# Reading a nanobody interface on a DUF3303 protein

The surface this nanobody covers is a helix and the neighboring strands near the C-terminus of its target, a DUF3303 domain-containing protein from the Terrabacteria group. It mixes hydrophobic side chains, charged groups and exposed backbone.

Target sequence: MVKATILVPVKDNDGRPFEWEAWQELQQRLLQFGGYTDGGLVAGAWESEGRVYQDENRQFIIALSSWRDVPRFLDLAEWVRVRFRQEAVYIEIAGIPEILAG

Starting nanobody: QVQLVETGGGLVQPGGSLRLSCTASGFDFSRSLATWYRQAPGKQRELVAVIFSGDGSTNYTDSVRGRFTISRDNTKNMVYLQMNSLKPEDTAVYYCNVGAGRSWGQGTQVTVSS

Backbone model:
Amino acid sequence: MVKATILVPVKDNDGRPFEWEAWQELQQRLLQFGGYTDGGLVAGAWESEGRVYQDENRQFIIALSSWRDVPRFLDLAEWVRVRFRQEAVYIEIAGIPEILAG
Amino acid sequence: QVQLVETGGGLVQPGGSLRLSCTASGFDFSRSLATWYRQAPGKQRELVAVIFSGDGSTNYTDSVRGRFTISRDNTKNMVYLQMNSLKPEDTAVYYCNVGAGRSWGQGTQVTVSS
Repeated sequence: MVKATILVPVKDNDGRPFEWEAWQELQQRLLQFGGYTDGGLVAGAWESEGRVYQDENRQFIIALSSWRDVPRFLDLAEWVRVRFRQEAVYIEIAGIPEILAG
Repeated sequence: QVQLVETGGGLVQPGGSLRLSCTASGFDFSRSLATWYRQAPGKQRELVAVIFSGDGSTNYTDSVRGRFTISRDNTKNMVYLQMNSLKPEDTAVYYCNVGAGRSWGQGTQVTVSS
């Protein structure tokens, strides 16, 4: 079993909340992994290209059955990046962080 | 756009070795995880190996653990797959990717037969 985590921003790059439909679509995709934990709001900061970003994210945690499911999780992460209009999305796989950029 | 080029495939006998190479343009391998996949005829593309960007941790599918080694050279922006003790079951087209894998290269054919 492989723990996977994704942080999803609560506001777009202009400071506007994302639409309810985006969150419903995310929930549907998370449930396809057999379930998820909503870890709630977390405050974070990222450094990218010499800039520090500070924002609030919603944390979601998935238990992947095996490493064979990692590609499906990466597909979810890319979908999140695009759907939530982000340049990058923060994930963890087995406690190992990665920032997936577009 | 990220463009991926896989090289190093070929025909080898069982027990042989090959080293695959992956280059990417439009992406810095040091900033994201890198992966190798393979696809045998009539099968789905499957994960073979992953190397993480931060601490360089690696992981492998069970069928290749102990035989294959993923590595990278950030100065050359290259990722490698050293394949040892090759078996006929390893015959496939091998693909690399970076991050979430938004595009695919042509792959490199590995054929293991006596």

Numbering runs sequentially along each chain, without an antibody scheme. At the start, binder L33 in CDR1 lies against target L74 and E98, binder F52 in CDR2 meets target W67, I93, I96 and E98, and CDR3 reaches target E78 on the helix.

All structures, and all verdicts on whether binding rises, falls or holds, are computed rather than measured. Each step swaps binder residues in the baseline, the best design so far.

## CDR2 and the CDR3 tip

What happens with N59G in CDR2 and A100D in CDR3?

Result: Predicted binding is greatly reduced. Binder N59 rests on target W67 and binder A100 on target E78, but after the swaps the complex cannot be modelled reliably. Glycine removes a contacting side chain, and aspartate would put a negative charge beside a glutamate. Either could be responsible.

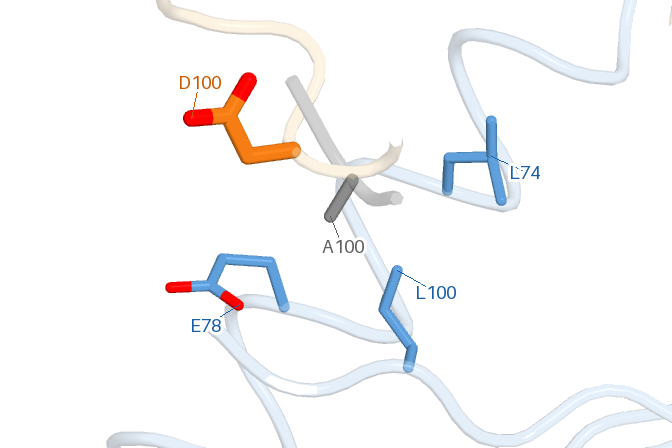
Binder A100D near target L74, E78 and L100, with the old side chain gray, the new one orange and target residues blue. Here and below, any dashes link polar atoms that lie close in one sampled model; the discussion ignores those that don't recur across predictions.

What about two asparagines in CDR2, D55N and S57N?

Result: The pair is expected to help, and both swaps enter the baseline. Binder D55 and S57 only graze target I96. Afterward, N57 sits against it, while N55 has no lasting contact. The closer fit or the loss of a negative charge may explain the gain.

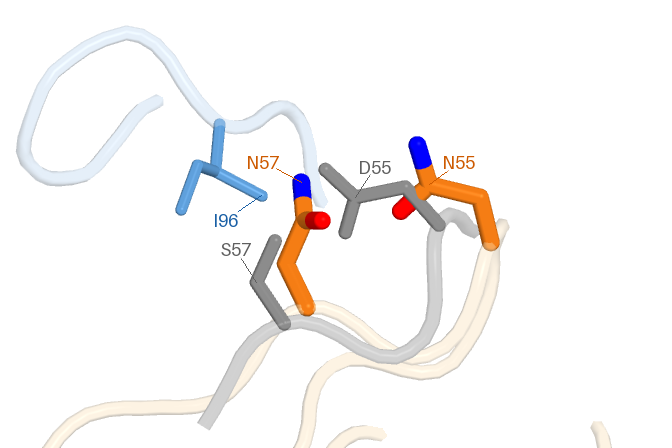
Binder S57N and D55N with target I96.

How do two serines, G54S and T58S, fare in the same loop?

Result: Predicted binding is improved, and both are carried forward. Where binder G54 makes no stable contact, S54 lies against target P97, hydrogen-bonds to its backbone, and forms a backbone hydrogen bond with target E98. Binder position 58 stays uninvolved, and N57 loosens from target I96. The new bonds along the strand are the likeliest benefit, though S54 is not tested alone.

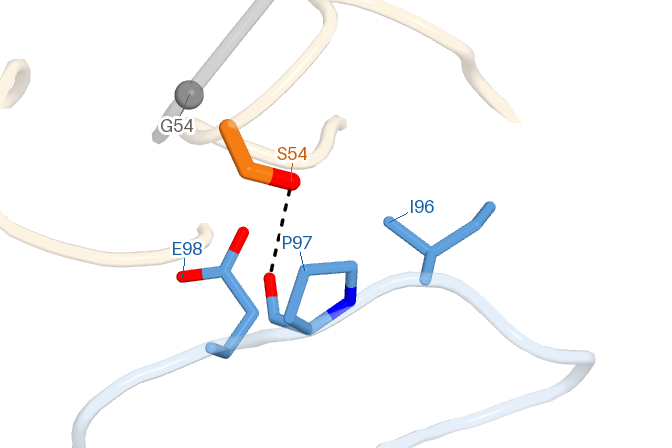
Binder G54S with target I96, P97 and E98.

## CDR1 and its neighboring loops

What do adjacent methionines, L33M and A34M, do in CDR1?

Result: They are predicted to weaken binding. Binder M33 keeps leucine's contacts with target L74 and E98 and reaches target I93, but loses the backbone hydrogen bond to E98. Binder position 34 engages the target in neither form. Elsewhere, binder A100 gains target L74, and binder R102 moves away from the like charge of target R81. The lost bond or the bulk at 34 may outweigh these apparent gains.

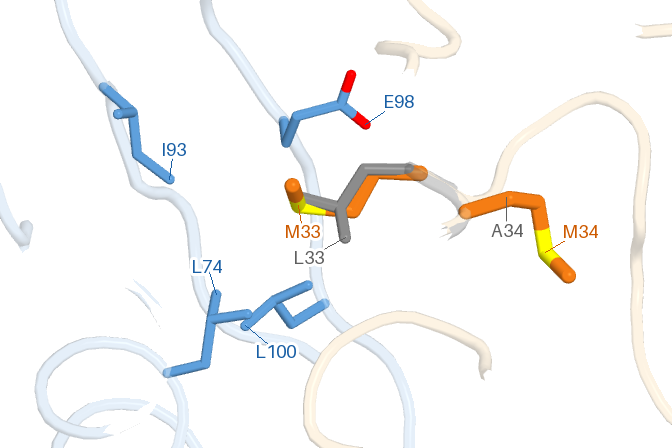
Binder L33M and A34M with target L74, I93, E98 and L100.

And if L33M comes with G101S in CDR3?

Result: The predicted effect is negative. Binder M33 retains leucine's contacts, including the backbone bond, and adds target I93 and L100. Binder A100 and R102 change contacts as in the previous step, and binder position 101 has no steady partner before or after. The contacts do not explain the loss; perhaps the loop needs glycine's flexibility.

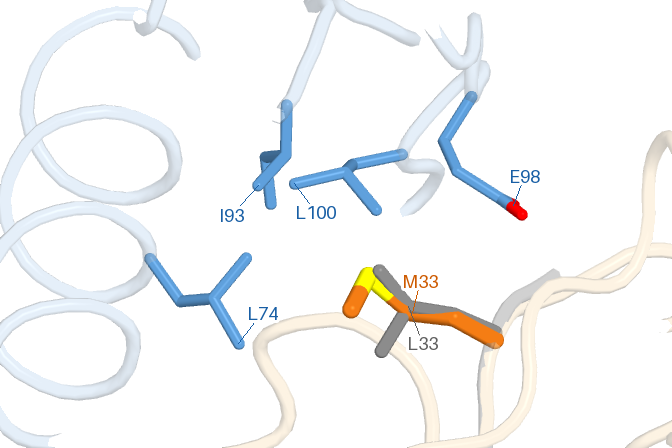
Binder L33M with target L74, I93, E98 and L100.

What follows from two tyrosines, R31Y in CDR1 and N57Y in CDR2?

Result: This is computed to be strongly unfavorable. Binder position 31 stays marginal, brushing target E98 and I99 instead of I99 and A101. Binder Y57 presses on target W67 and I96, where asparagine only skims I96. Added contact is thus no guarantee of improvement, and the cause of the drop is unclear.

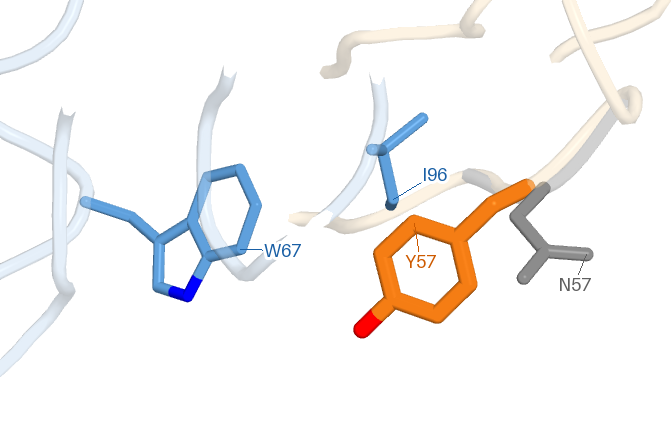
Binder N57Y with target W67 and I96.

## CDR3 at the helix

Suppose a charge gives way to an aromatic ring: what does R102W do?

Result: It is expected to hurt badly. Binder R102 touches target E78 and G102 and forms a salt bridge with E78, although target R81 is nearby. Tryptophan holds none of these contacts, suggesting that arginine's interactions are worth more than any repulsion from R81 costs.

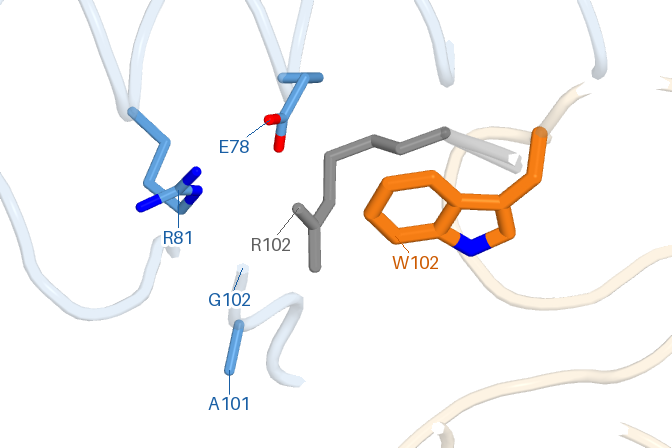
Binder R102W with target E78, R81, A101 and G102.

## The flanks of CDR1

What does A34M do by itself?

Result: Predicted binding is sharply reduced. Neither alanine nor methionine here holds on to the target, yet binder L33 loses target L74, while binder N57 gains target I96 and binder A100 gains L74. This position usually faces a nanobody's core, so extra bulk may distort the binding surface from behind.

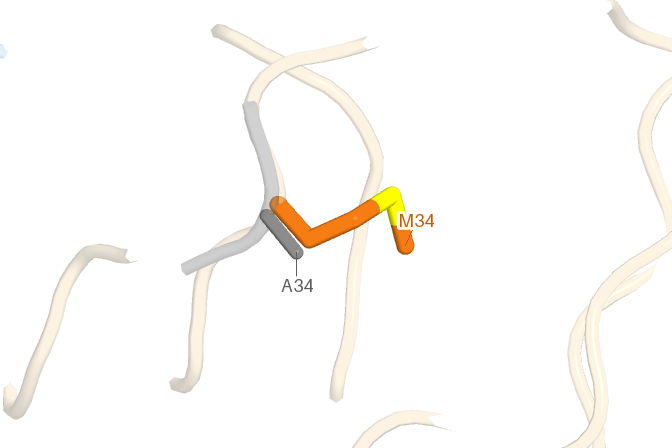
Binder A34M, with no target residue close enough to be drawn.

How about trading one positive side chain for another, R31K?

Result: Predicted binding is essentially unchanged, and the baseline keeps arginine. Binder R31 grazes target I99 and A101, and lysine grazes target E98 and I99, as might suit a peripheral position. Binder R102 gains a hydrogen bond to the backbone of target A101, without evident net benefit.

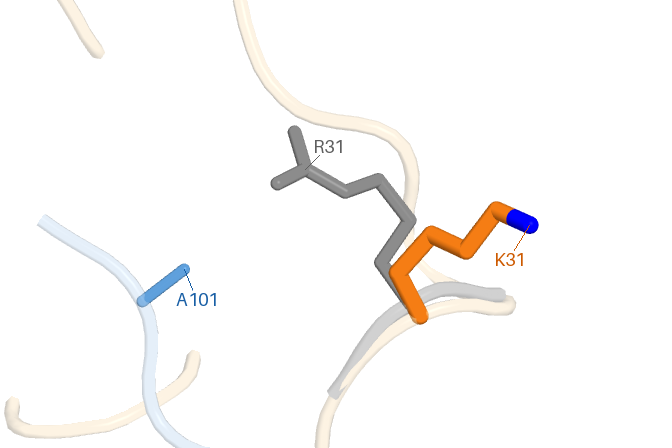
Binder R31K with target A101.

## The hydrophobic patch and the helix

What happens when a small polar side chain enters CDR2 through F52S?

Result: The predicted effect is strongly negative. The ring of binder F52 spans target W67, I93, I96 and E98, and with serine no dependable bound arrangement emerges. Serine is probably too small and polar to cover this mostly greasy patch.

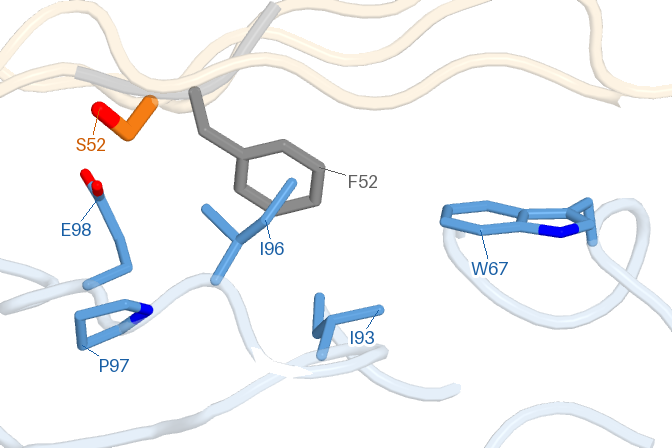
Binder F52S with target W67, I93, I96, P97 and E98.

And serine in CDR3, as R102S?

Result: This swap is predicted to weaken binding, though less severely than tryptophan. The salt bridge to target E78 and the contact with target G102 vanish, and nothing replaces them. Since a small and a large neutral residue both fall short, arginine's charge and reach probably matter.

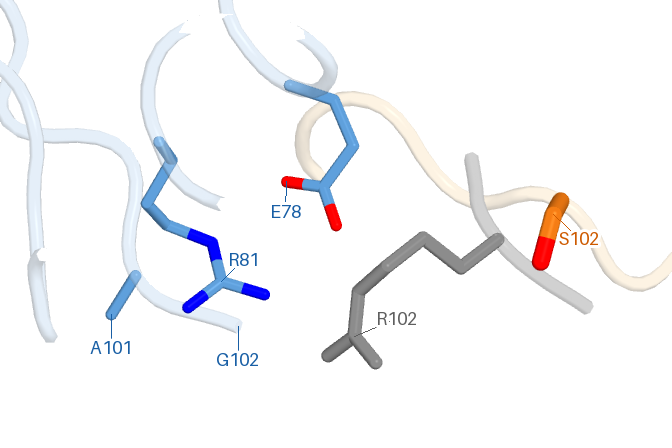
Binder R102S with target E78, R81, A101 and G102.

What should we expect from F52I together with S54K?

Result: Predicted binding falls steeply, and the nanobody cannot be placed with confidence. Isoleucine is hydrophobic but lacks the broad ring that meets target W67 and its neighbors. Lysine puts a long, charged chain where binder S54 fits against target P97. Either swap could do the damage.

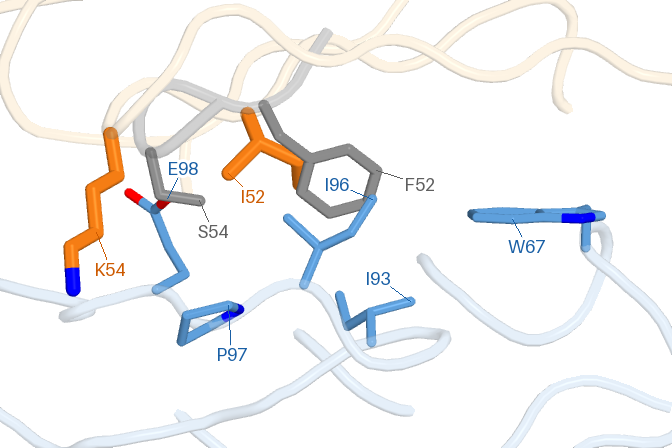
Binder F52I and S54K with target W67, I93, I96, P97 and E98.

Where does F52V combined with R102S lead?

Result: The combination is computed to be highly unfavorable, with no trustworthy model of its contacts. R102S already carries a predicted cost alone. The deeper drop suggests that valine cannot fill the space binder F52 occupies among target W67, I93 and I96.

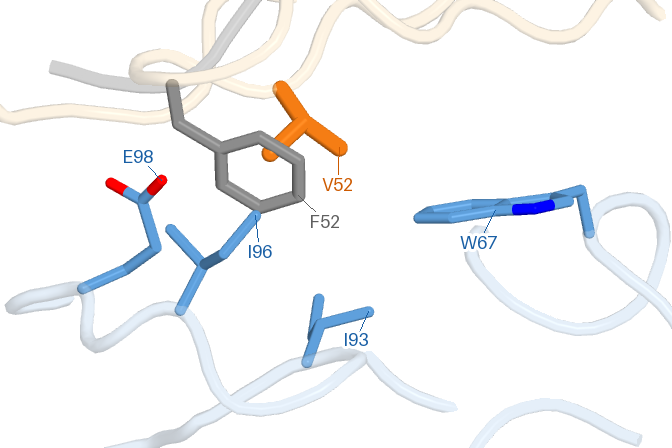
Binder F52V with target W67, I93, I96 and E98.

What does a larger side chain at the CDR3 tip, A100L, do?

Result: It is predicted to strengthen binding and joins the baseline. Binder A100 touches only target E78, whereas leucine reaches target A77, E78 and L100. Binder L33 also gains contact with target L100. Leucine plausibly fills a nonpolar gap between helix and strand, and as the sole swap it earns the credit.

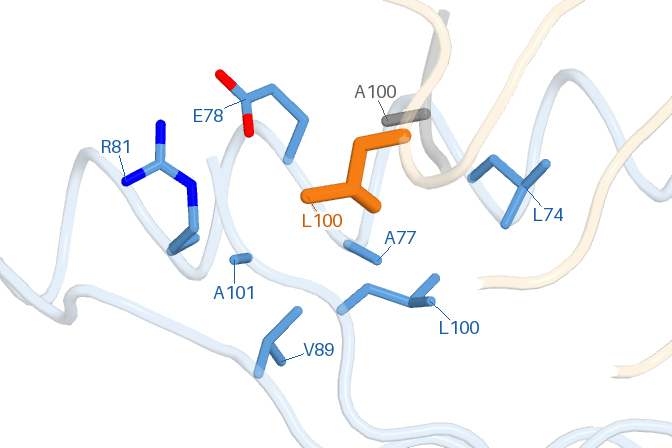
Binder A100L with target L74, A77, E78, R81, V89, L100 and A101.

## CDR1 and the CDR2 rim

With that leucine in place, how does A34M fare?

Result: It is expected to hurt severely. Binder A34 has no steady target contact to lose, yet methionine leaves the complex without a reliable model. This again fits crowding inside the nanobody.

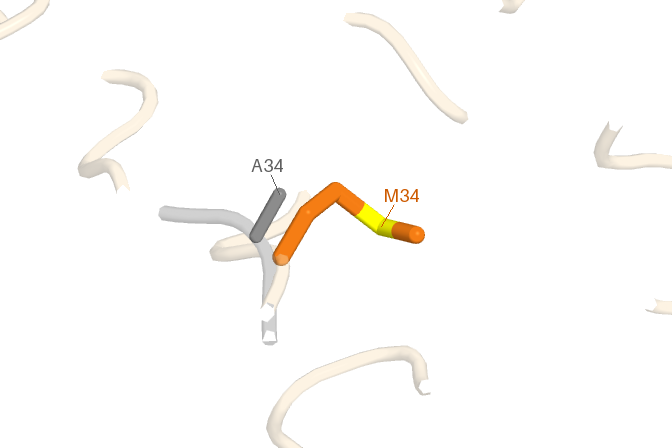
Binder A34M, with no target residue near enough to show.

What if L33M is paired with N57S, restoring that position's original serine?

Result: Predicted binding is about the same, so the baseline stands. Binder M33 keeps target L74, E98 and L100 and the backbone bond, and adds target I93. Binder position 57 skims target I96 either way. Both swaps seem tolerated here, although opposing effects could cancel.

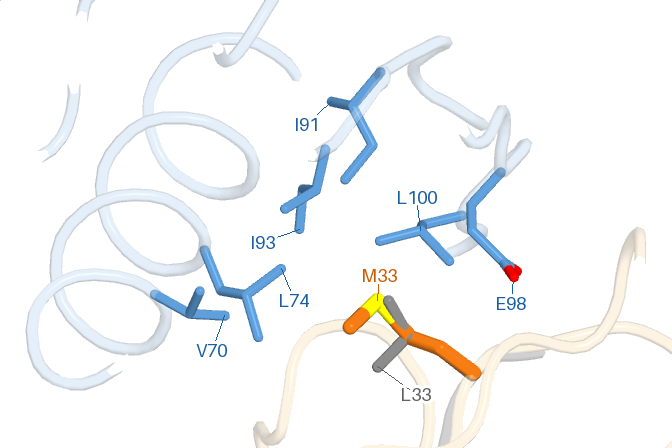
Binder L33M with target V70, L74, I91, I93, E98 and L100.

And what of L33M with A34M on this baseline?

Result: Predicted binding is much reduced. The model is too uncertain to show whether binder M33 keeps leucine's hold on target L74, E98 and L100. A34M is the likelier cause, since it is computed to be unfavorable alone.

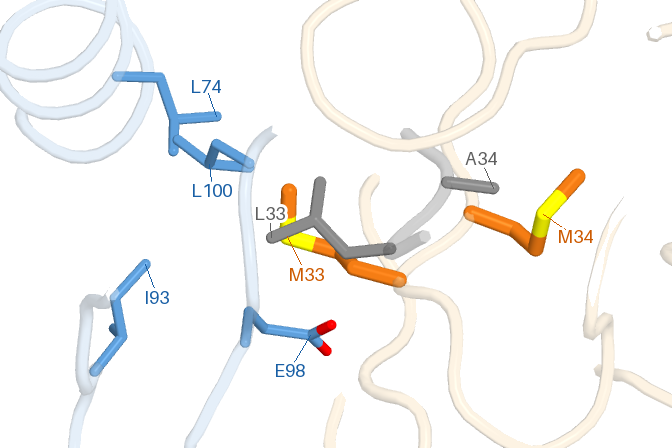
Binder L33M and A34M with target L74, I93, E98 and L100.

## The whole interface

The best design carries G54S, D55N, S57N, T58S and A100L. Its predicted binding is greatly improved over the start, and its interface is modelled with confidence.

Final nanobody: QVQLVETGGGLVQPGGSLRLSCTASGFDFSRSLATWYRQAPGKQRELVAVIFSSNGNSNYTDSVRGRFTISRDNTKNMVYLQMNSLKPEDTAVYYCNVGLGRSWGQGTQVTVSS

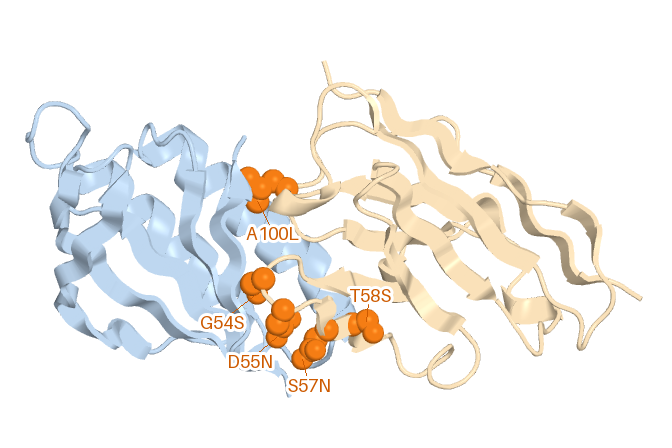
The final complex, with the target pale blue, the binder pale orange and side chains that differ from the start as orange spheres.

What, then, does this target want? The predictions favor a hydrophobic center: an aromatic ring at binder 52 against target W67, I93 and I96, leucine or possibly methionine at binder 33 against target L74, and leucine at binder 100 against target A77, E78 and L100. Binder Y37, L47, V50 and N59 complete the cover over target W67 and P71, though none is tested alone.

Around that center, they favor polar anchors: small hydrogen-bonding serines at binder 53 and 54 along target P97 and E98, and arginine at binder 102 paired with target E78.

They disfavor shrinking binder F52, neutralizing binder R102 and enlarging binder A34 to methionine. On the weaker evidence of paired swaps, they also argue against N59G with A100D, R31Y with N57Y, and L33M with G101S.